A tryptophan, set among strands beside a glutamate and a patch of leucines, was the most distinctive residue of this site on the target, a spore cortex-lytic protein from Oscillospiraceae. The binder was a nanobody (VHH). All structures and outcomes here were computed predictions, and none was measured.

Target sequence: MAATGTILTRVFTSRAQIPVAGATVAFTQRSTEGRHTLLALRVTDANGRTQPVRVGTPDPSASESSGTAEPFAVCDIWVESPGYELLVVENVQIFPNTQTLQELELIPLPEQSATLLPEDPVNVPPQNL

Starting nanobody: QVQLVETGGGLVQTGGSLRLSCKASGRTDSIHIMGWFRQAPGKERDFVAKIFWDVGDTTYADSVKGRFTISRDNASNMVYLLMNNLKPEDTAVYYCAAMVDFKFLSLRPSNADYWGQGTQVTVSS

Co-folded model of the target and the binder:
Amino acid sequence: MAATGTILTRVFTSRAQIPVAGATVAFTQRSTEGRHTLLALRVTDANGRTQPVRVGTPDPSASESSGTAEPFAVCDIWVESPGYELLVVENVQIFPNTQTLQELELIPLPEQSATLLPEDPVNVPPQNL
Amino acid sequence: QVQLVETGGGLVQTGGSLRLSCKASGRTDSIHIMGWFRQAPGKERDFVAKIFWDVGDTTYADSVKGRFTISRDNASNMVYLLMNNLKPEDTAVYYCAAMVDFKFLSLRPSNADYWGQGTQVTVSS
């Protein structure tokens, strides 16, 4: 008998934890062949949060009966937003009847890839984060 | 290996419509994102639209939002681009592209694994 848990994310940037709205968040699981299977896509709201994703998990009572089975499902989380490095967080555990909030910090792309070459000593303001 | 073949290009007047088709063949079970790019003479290849193969979520370039619609038919391995209210600036060679295996969430010329040969769309004034 299978159970379910849920997962949502809070996506932010910098030490001030500024929410990143409009970020694309993918939730995946790996197949036995190692390929990523897409479970869901979400877009973060104004507070940097996604709507929850329901994930199938082992039944906790069946796990206790067998003595060694893992009581959780595992997923990987991918986050993209313009101007930020791709973030992948692997092996996030999802427990039955539990909501997991995964906090995800996006790192801004380097100034060089966005605006100028590193050998150009021009008076262009760097991105202040 | 995946092969992509575009069809449906042609000449159309401003305000007209066209539907482009892209047939994927070969090892299509690994496709995760398909999309369309376009390249006008003397310009770089620009993103138009993408669709996540498994879940059907779509993204559009700002310049085509509300006018273009990407869709898919998984049973036939087809991706479509319905282009309405065409403008002269939509004139370009349109390319179908695919990303196999989940590596990125954005489809870019640098990360597309397979490309079609392109189909010309010309929008006359």

Numbering ran sequentially along each chain, not by an antibody scheme. In the starting model, the binder's CDR3 loop lay over target W78 and E80, CDR2 covered target L38 and L41, and CDR1 sat near target R35. Each mutant was built on and compared with the reference, the best design so far, initially the starting nanobody.

## Mutant 1: D29Y/D54P/L105R

Binder D29 formed a salt bridge with target R35, and D54 grazed target L38. In CDR3, L105 rested on target T24, A26, W78 and E80. The triple mutation was predicted to compromise affinity severely. No reliable pose emerged. Forcing a charged arginine into the leucine's largely nonpolar seat was a plausible cause, though not an isolated one.

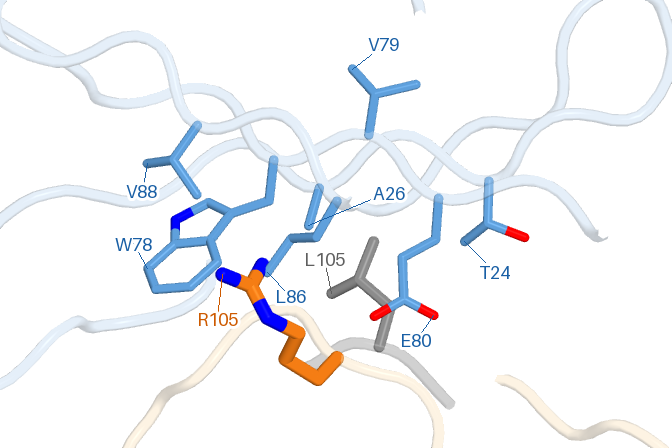
L105R overlaid on the reference pose near target A26, W78 and E80, with the old side chain gray, the new one orange and target residues blue. The close-ups each come from a single predicted structure, whose polar contacts are dashed; the text follows the consensus of the predictions, so the two can differ.

## Mutant 2: F102Y

F102 in CDR3 lay against target A26, T28, H36, L38 and W78. The computed outcome of F102Y was a greatly destabilized complex. The binder could not be placed with confidence. Tyrosine adds only a hydroxyl, so this spot probably lacked room or a partner for a polar group at the ring's tip.

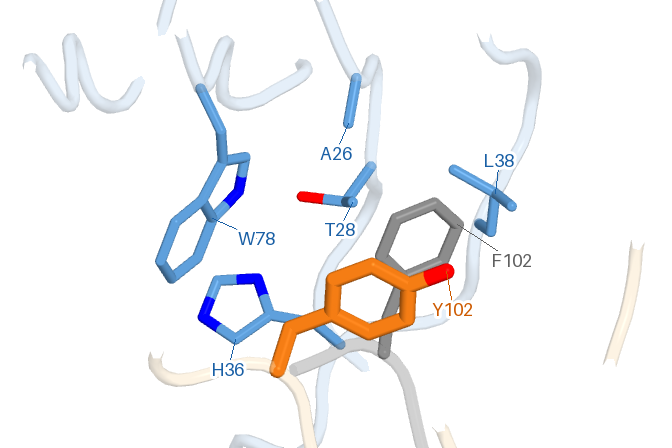
F102Y among target A26, T28, H36, L38 and W78.

## Mutant 3: D29Y/F52N/F104I

Binder D29 paired with target R35, F52 covered target L38 and L41, and F104 leaned on target L86. This mutant was logged as likely far looser than the reference. Its pose was uncertain. Polar asparagine may have suited the leucines poorly, but the other substitutions could have contributed.

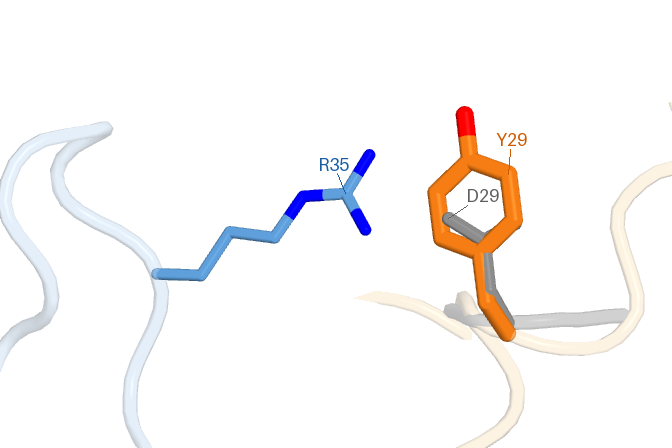
D29Y beside target R35, overlaid on the reference pose.

## Mutant 4: F52M/L105S/S106E

Binder F52 sat on the target's leucine patch, L105 lay beside target W78, and S106 hydrogen-bonded to target E80. With these substitutions made, predicted binding went down sharply. No dependable contacts could be read. Serine presumably left the space of L105 unfilled, while the new glutamate may have repelled target E80.

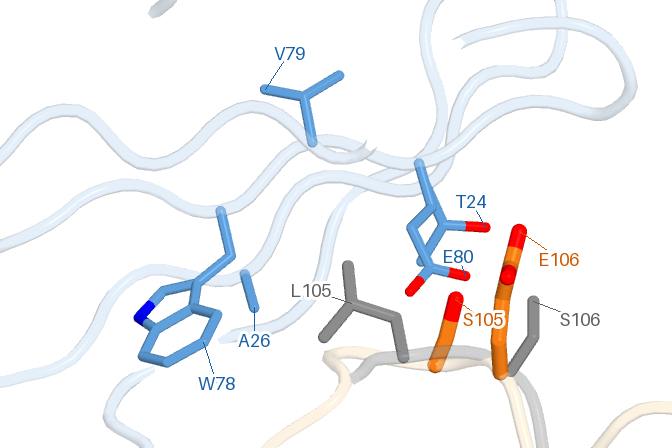
L105S/S106E on the reference pose, near target T24, W78 and E80.

## Mutant 5: H32L/L105N/S106H

H32 in CDR1 only brushed target H36, whereas binder L105 and S106 both held target E80 through backbone hydrogen bonds. The combined mutation was expected to cost a great deal of affinity. The model found no convincing arrangement. Losing the hydrophobic side chain at 105 was again a suspect, although it had never changed alone.

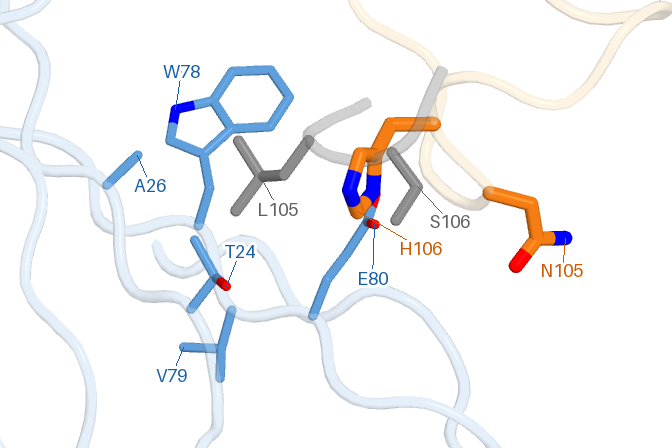
L105N/S106H on the reference pose, near target A26, W78 and E80.

## Mutant 6: V55F

V55 in CDR2 nestled against target L38 and L41. The modelled outcome of V55F was a far less stable complex. Where the binder would sit was unclear. Because phenylalanine kept the position hydrophobic, the likelier problem was the bulk and shape of its ring.

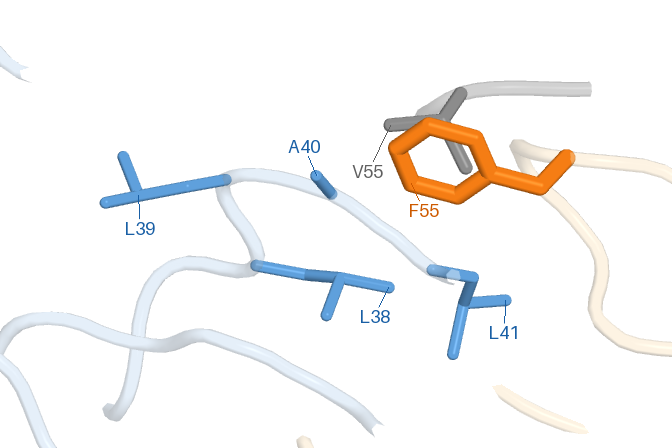
V55F beside target L38, L39, A40 and L41.

## Mutant 7: F52L

The ring of binder F52 spanned target L38 and L41. F52L went down as a binder predicted to be much looser than the reference. It yielded no trustworthy pose. Hydrophobicity alone was apparently insufficient here, perhaps because branched leucine could not reproduce the broad, flat face of the ring.

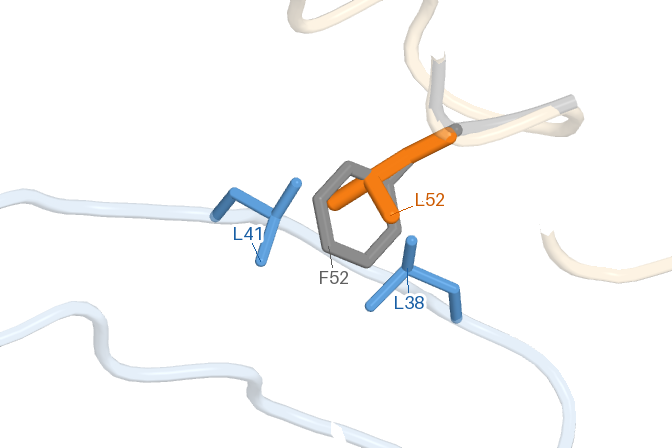
F52L with target L38 and L41, overlaid on the reference pose.

## Mutant 8: D29H/S30E/F102S

In CDR1, D29 paired with target R35 and S30 skimmed it, while binder F102 filled the space by target L38 and W78. When all three were replaced, computed binding fell steeply. The interface was left undefined. Serine probably gave up too much nonpolar surface at 102, and removing the salt bridge may have added to the loss.

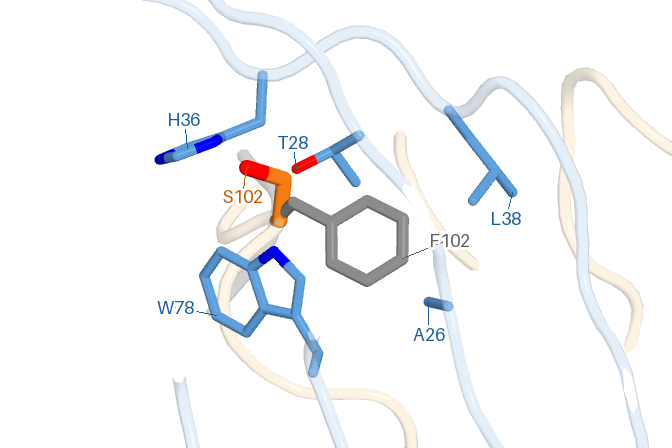
F102S on the reference pose, among target H36, L38 and W78.

## Mutant 9: F52S

Serine replaced binder F52, which lay across target L38 and L41. The F52S mutation heavily compromised predicted affinity. No credible placement remained. A small polar side chain presumably left the leucines uncovered, and together with F52L this suggested a need for the aromatic ring.

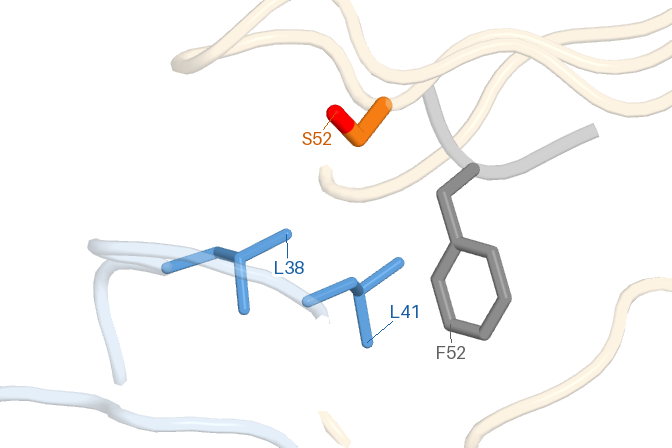
F52S next to target L38 and L41.

## Mutant 10: F102L/F104G/S106F

Within CDR3, F102 contacted target W78 and its surroundings, F104 touched target L86, and S106 hydrogen-bonded to target E80. The predicted outcome was a greatly stabilized complex, and this mutant became the reference.

The pose shifted. Binder L102 stayed on target W78, G104 made only glancing contacts, and F106 spread over target E80, S81, P82 and N123. Binder L105 also reached target V25, and R108 gained a salt bridge with target E80. Glycine may have let the loop settle while the new ring covered fresh surface, but no single substitution could be credited.

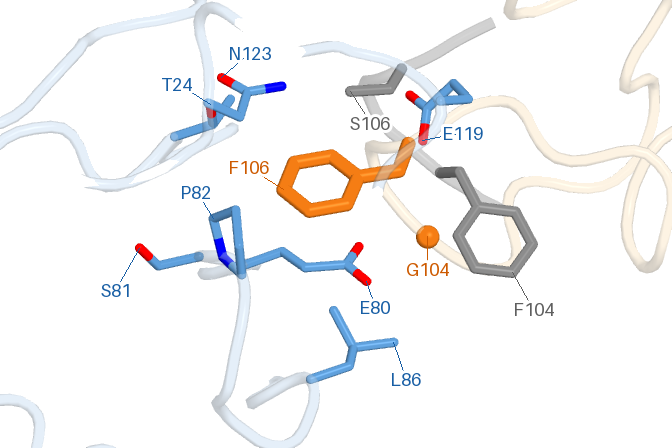
S106F and F104G with target E80, S81, P82, L86 and N123.

## Mutant 11: R27S/V55S/K103Q

In the new reference, binder R27 sat near the like charge of target R35, V55 rested on target L38, and K103 grazed target W78 and L86. The mutant was entered as likely much looser than the reference. Its position was unresolved. Any relief of charge repulsion was perhaps outweighed by placing polar serine against target L38.

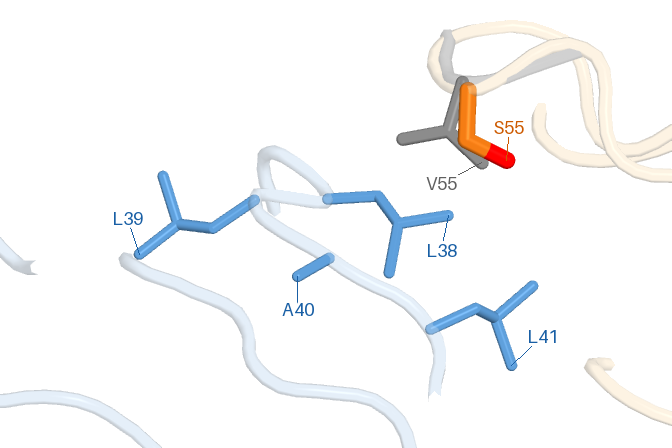
V55S on the reference pose, beside target L38 and L41.

## Mutant 12: V55A/L105R/F106S

Binder V55 touched target L38, L105 bridged the target strands carrying T24 to A26 and W78 to E80, and F106 covered the adjoining target loop. With these changes, expected binding dropped a long way. The model settled on no clear pose. Each substitution shrank or charged a hydrophobic contact, so the damage may have been shared.

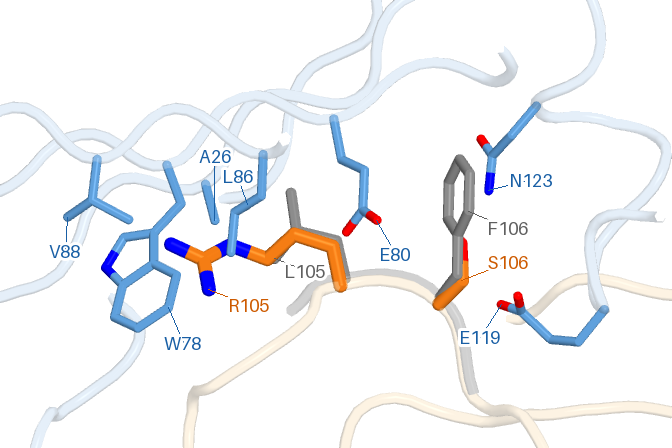
L105R/F106S on the reference pose, near target W78, E80 and N123.

## Mutant 13: D54T

D54 in CDR2 made only marginal contact with target L38. The D54T mutation was predicted to leave affinity about the same, and it was not carried forward. Threonine touched that leucine just as lightly, while the pose moved and binder F52 lost its packing there. Position 54 seemed peripheral in this reference, though the contacts did not explain why the lost packing cost so little.

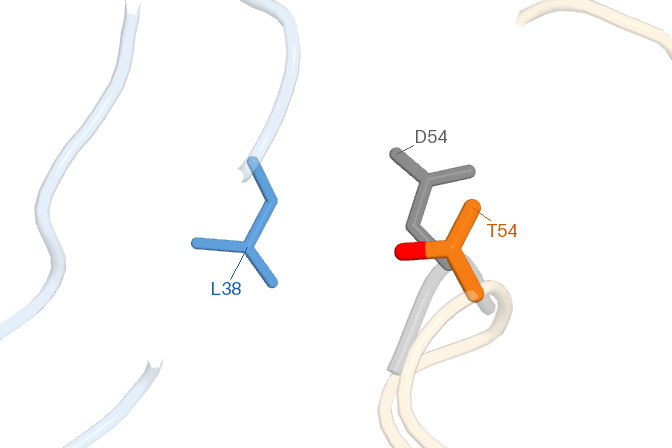
D54T beside target L38.

## Mutant 14: F106W/L107Y/R108K

Binder F106 lay on target E80, S81, P82 and N123, L107 had no lasting partner, and R108 formed a salt bridge with target E80. The computed outcome was a strongly destabilized complex. New contacts could not be assigned. Tryptophan may have been too large, or lysine a poor match for arginine's reach and geometry, and an effect of tyrosine on the loop remained possible.

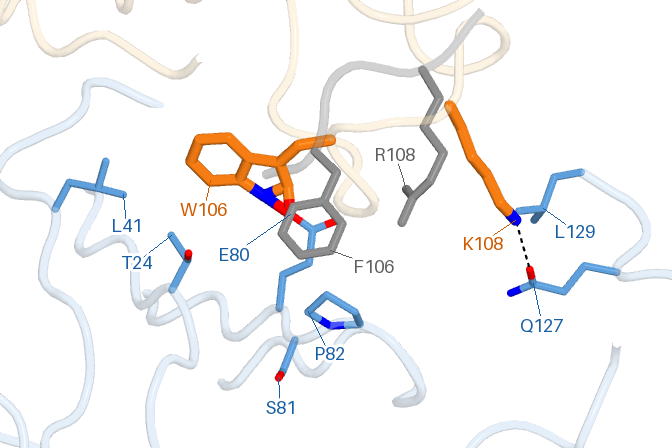
F106W and R108K with target E80, S81 and P82.

## Mutant 15: H32S

Binder H32 by now hydrogen-bonded to the backbone of target H36. H32S was logged as a predicted tighter binder and became the reference. Serine made no stable target contact, but the pose shifted, and binder D54 both packed against target L38 and hydrogen-bonded to its backbone. The benefit was probably indirect, with the smaller side chain letting CDR2 seat more closely.

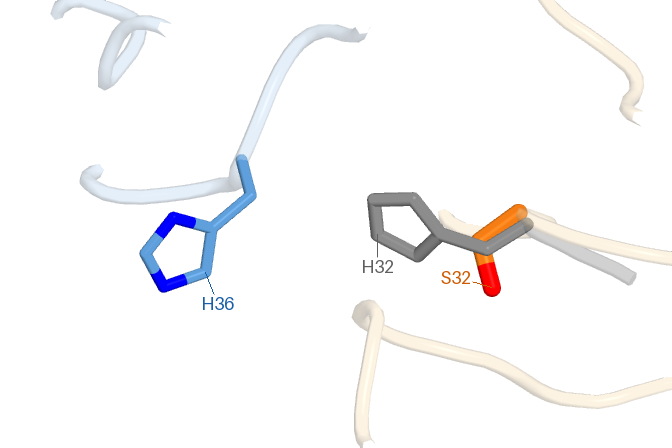
H32S near target H36.

## Mutant 16: L102I/F106S/P109A

In CDR3, L102 leaned on target W78, F106 covered target E80, S81, P82 and N128, and P109 had no consistent contact. Once these were substituted, modelled binding went far down.

In a shifted pose, binder I102 touched target H36 and W78, S106 hydrogen-bonded to target E80, and D101 gained hydrogen bonds to target H36. However, binder D54 lost its packing on target L38, as did L105 on target V25. The added polar bonds apparently could not replace the lost packing, although the role of F106S was not isolated.

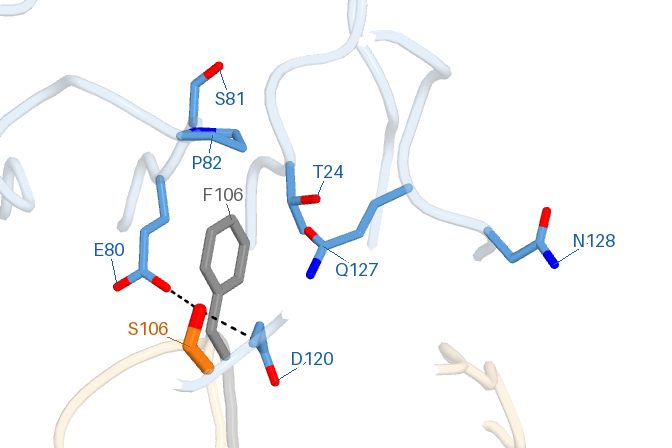
F106S with target E80, S81, P82 and N128.

## Mutant 17: D29P/V55I/D101E

The backbone of binder D29 hydrogen-bonded to target R35, V55 sat on target L38, and D101 brushed target R35. The triple mutation boosted predicted affinity, and the mutant became the reference. After a shift in pose, binder P29 and E101 had no persistent target contacts, while I55 reached target L38, A40 and L41. Isoleucine's extra carbon plausibly filled the patch better, but proline might also have helped by stiffening CDR1.

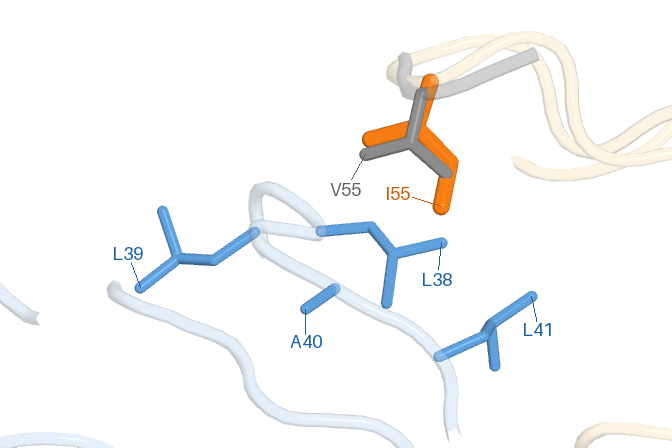
V55I beside target L38, A40 and L41.

## The resulting design

The best design overall was mutant 17, carrying D29P/H32S/V55I/D101E/F102L/F104G/S106F. It was predicted to bind far better than the starting nanobody, with a confidently modelled interface.

Final sequence: QVQLVETGGGLVQTGGSLRLSCKASGRTPSISIMGWFRQAPGKERDFVAKIFWDIGDTTYADSVKGRFTISRDNASNMVYLLMNNLKPEDTAVYYCAAMVELKGLFLRPSNADYWGQGTQVTVSS

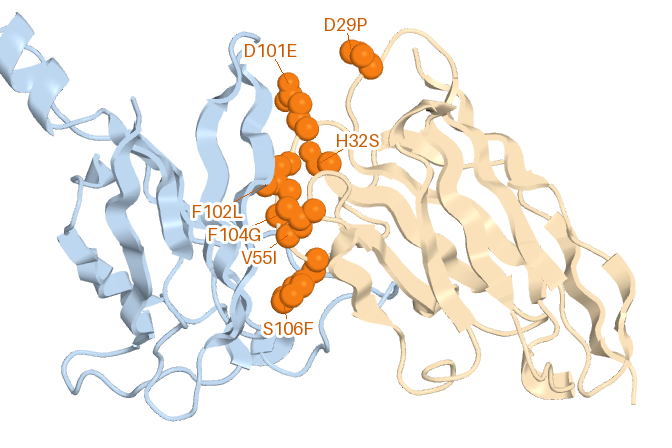
The whole final complex, with the target pale blue, the binder pale orange and side chains that differ from the start as orange spheres.

## What the predictions favored

Around target W78 and E80, the predictions favored a hydrophobic CDR3. Binder L102 lay on target H36 and W78, L105 spanned neighboring strands with a backbone hydrogen bond to target E80, and F106 covered target E80 to P82. Glycine at 104 accompanied this arrangement, and binder R108 supplied the countercharge to target E80.

On target L38 and L41, they favored phenylalanine at binder 52 and a medium aliphatic side chain at 55, supported by binder D54 and D57. At the edges, binder S30, I31 and D54 engaged target R35, the last through a salt bridge, and framework F47 met target E119. A small serine was preferred to histidine at binder 32.

The clearest things to avoid, each tested alone, were leucine or serine at 52, phenylalanine at 55 and tyrosine at 102. Combined mutants argued less directly against polar or charged residues at 105, smaller ones at 55, and replacing F106. Overall, the predictions favored closely fitted nonpolar side chains over added bulk or extra hydrogen bonds.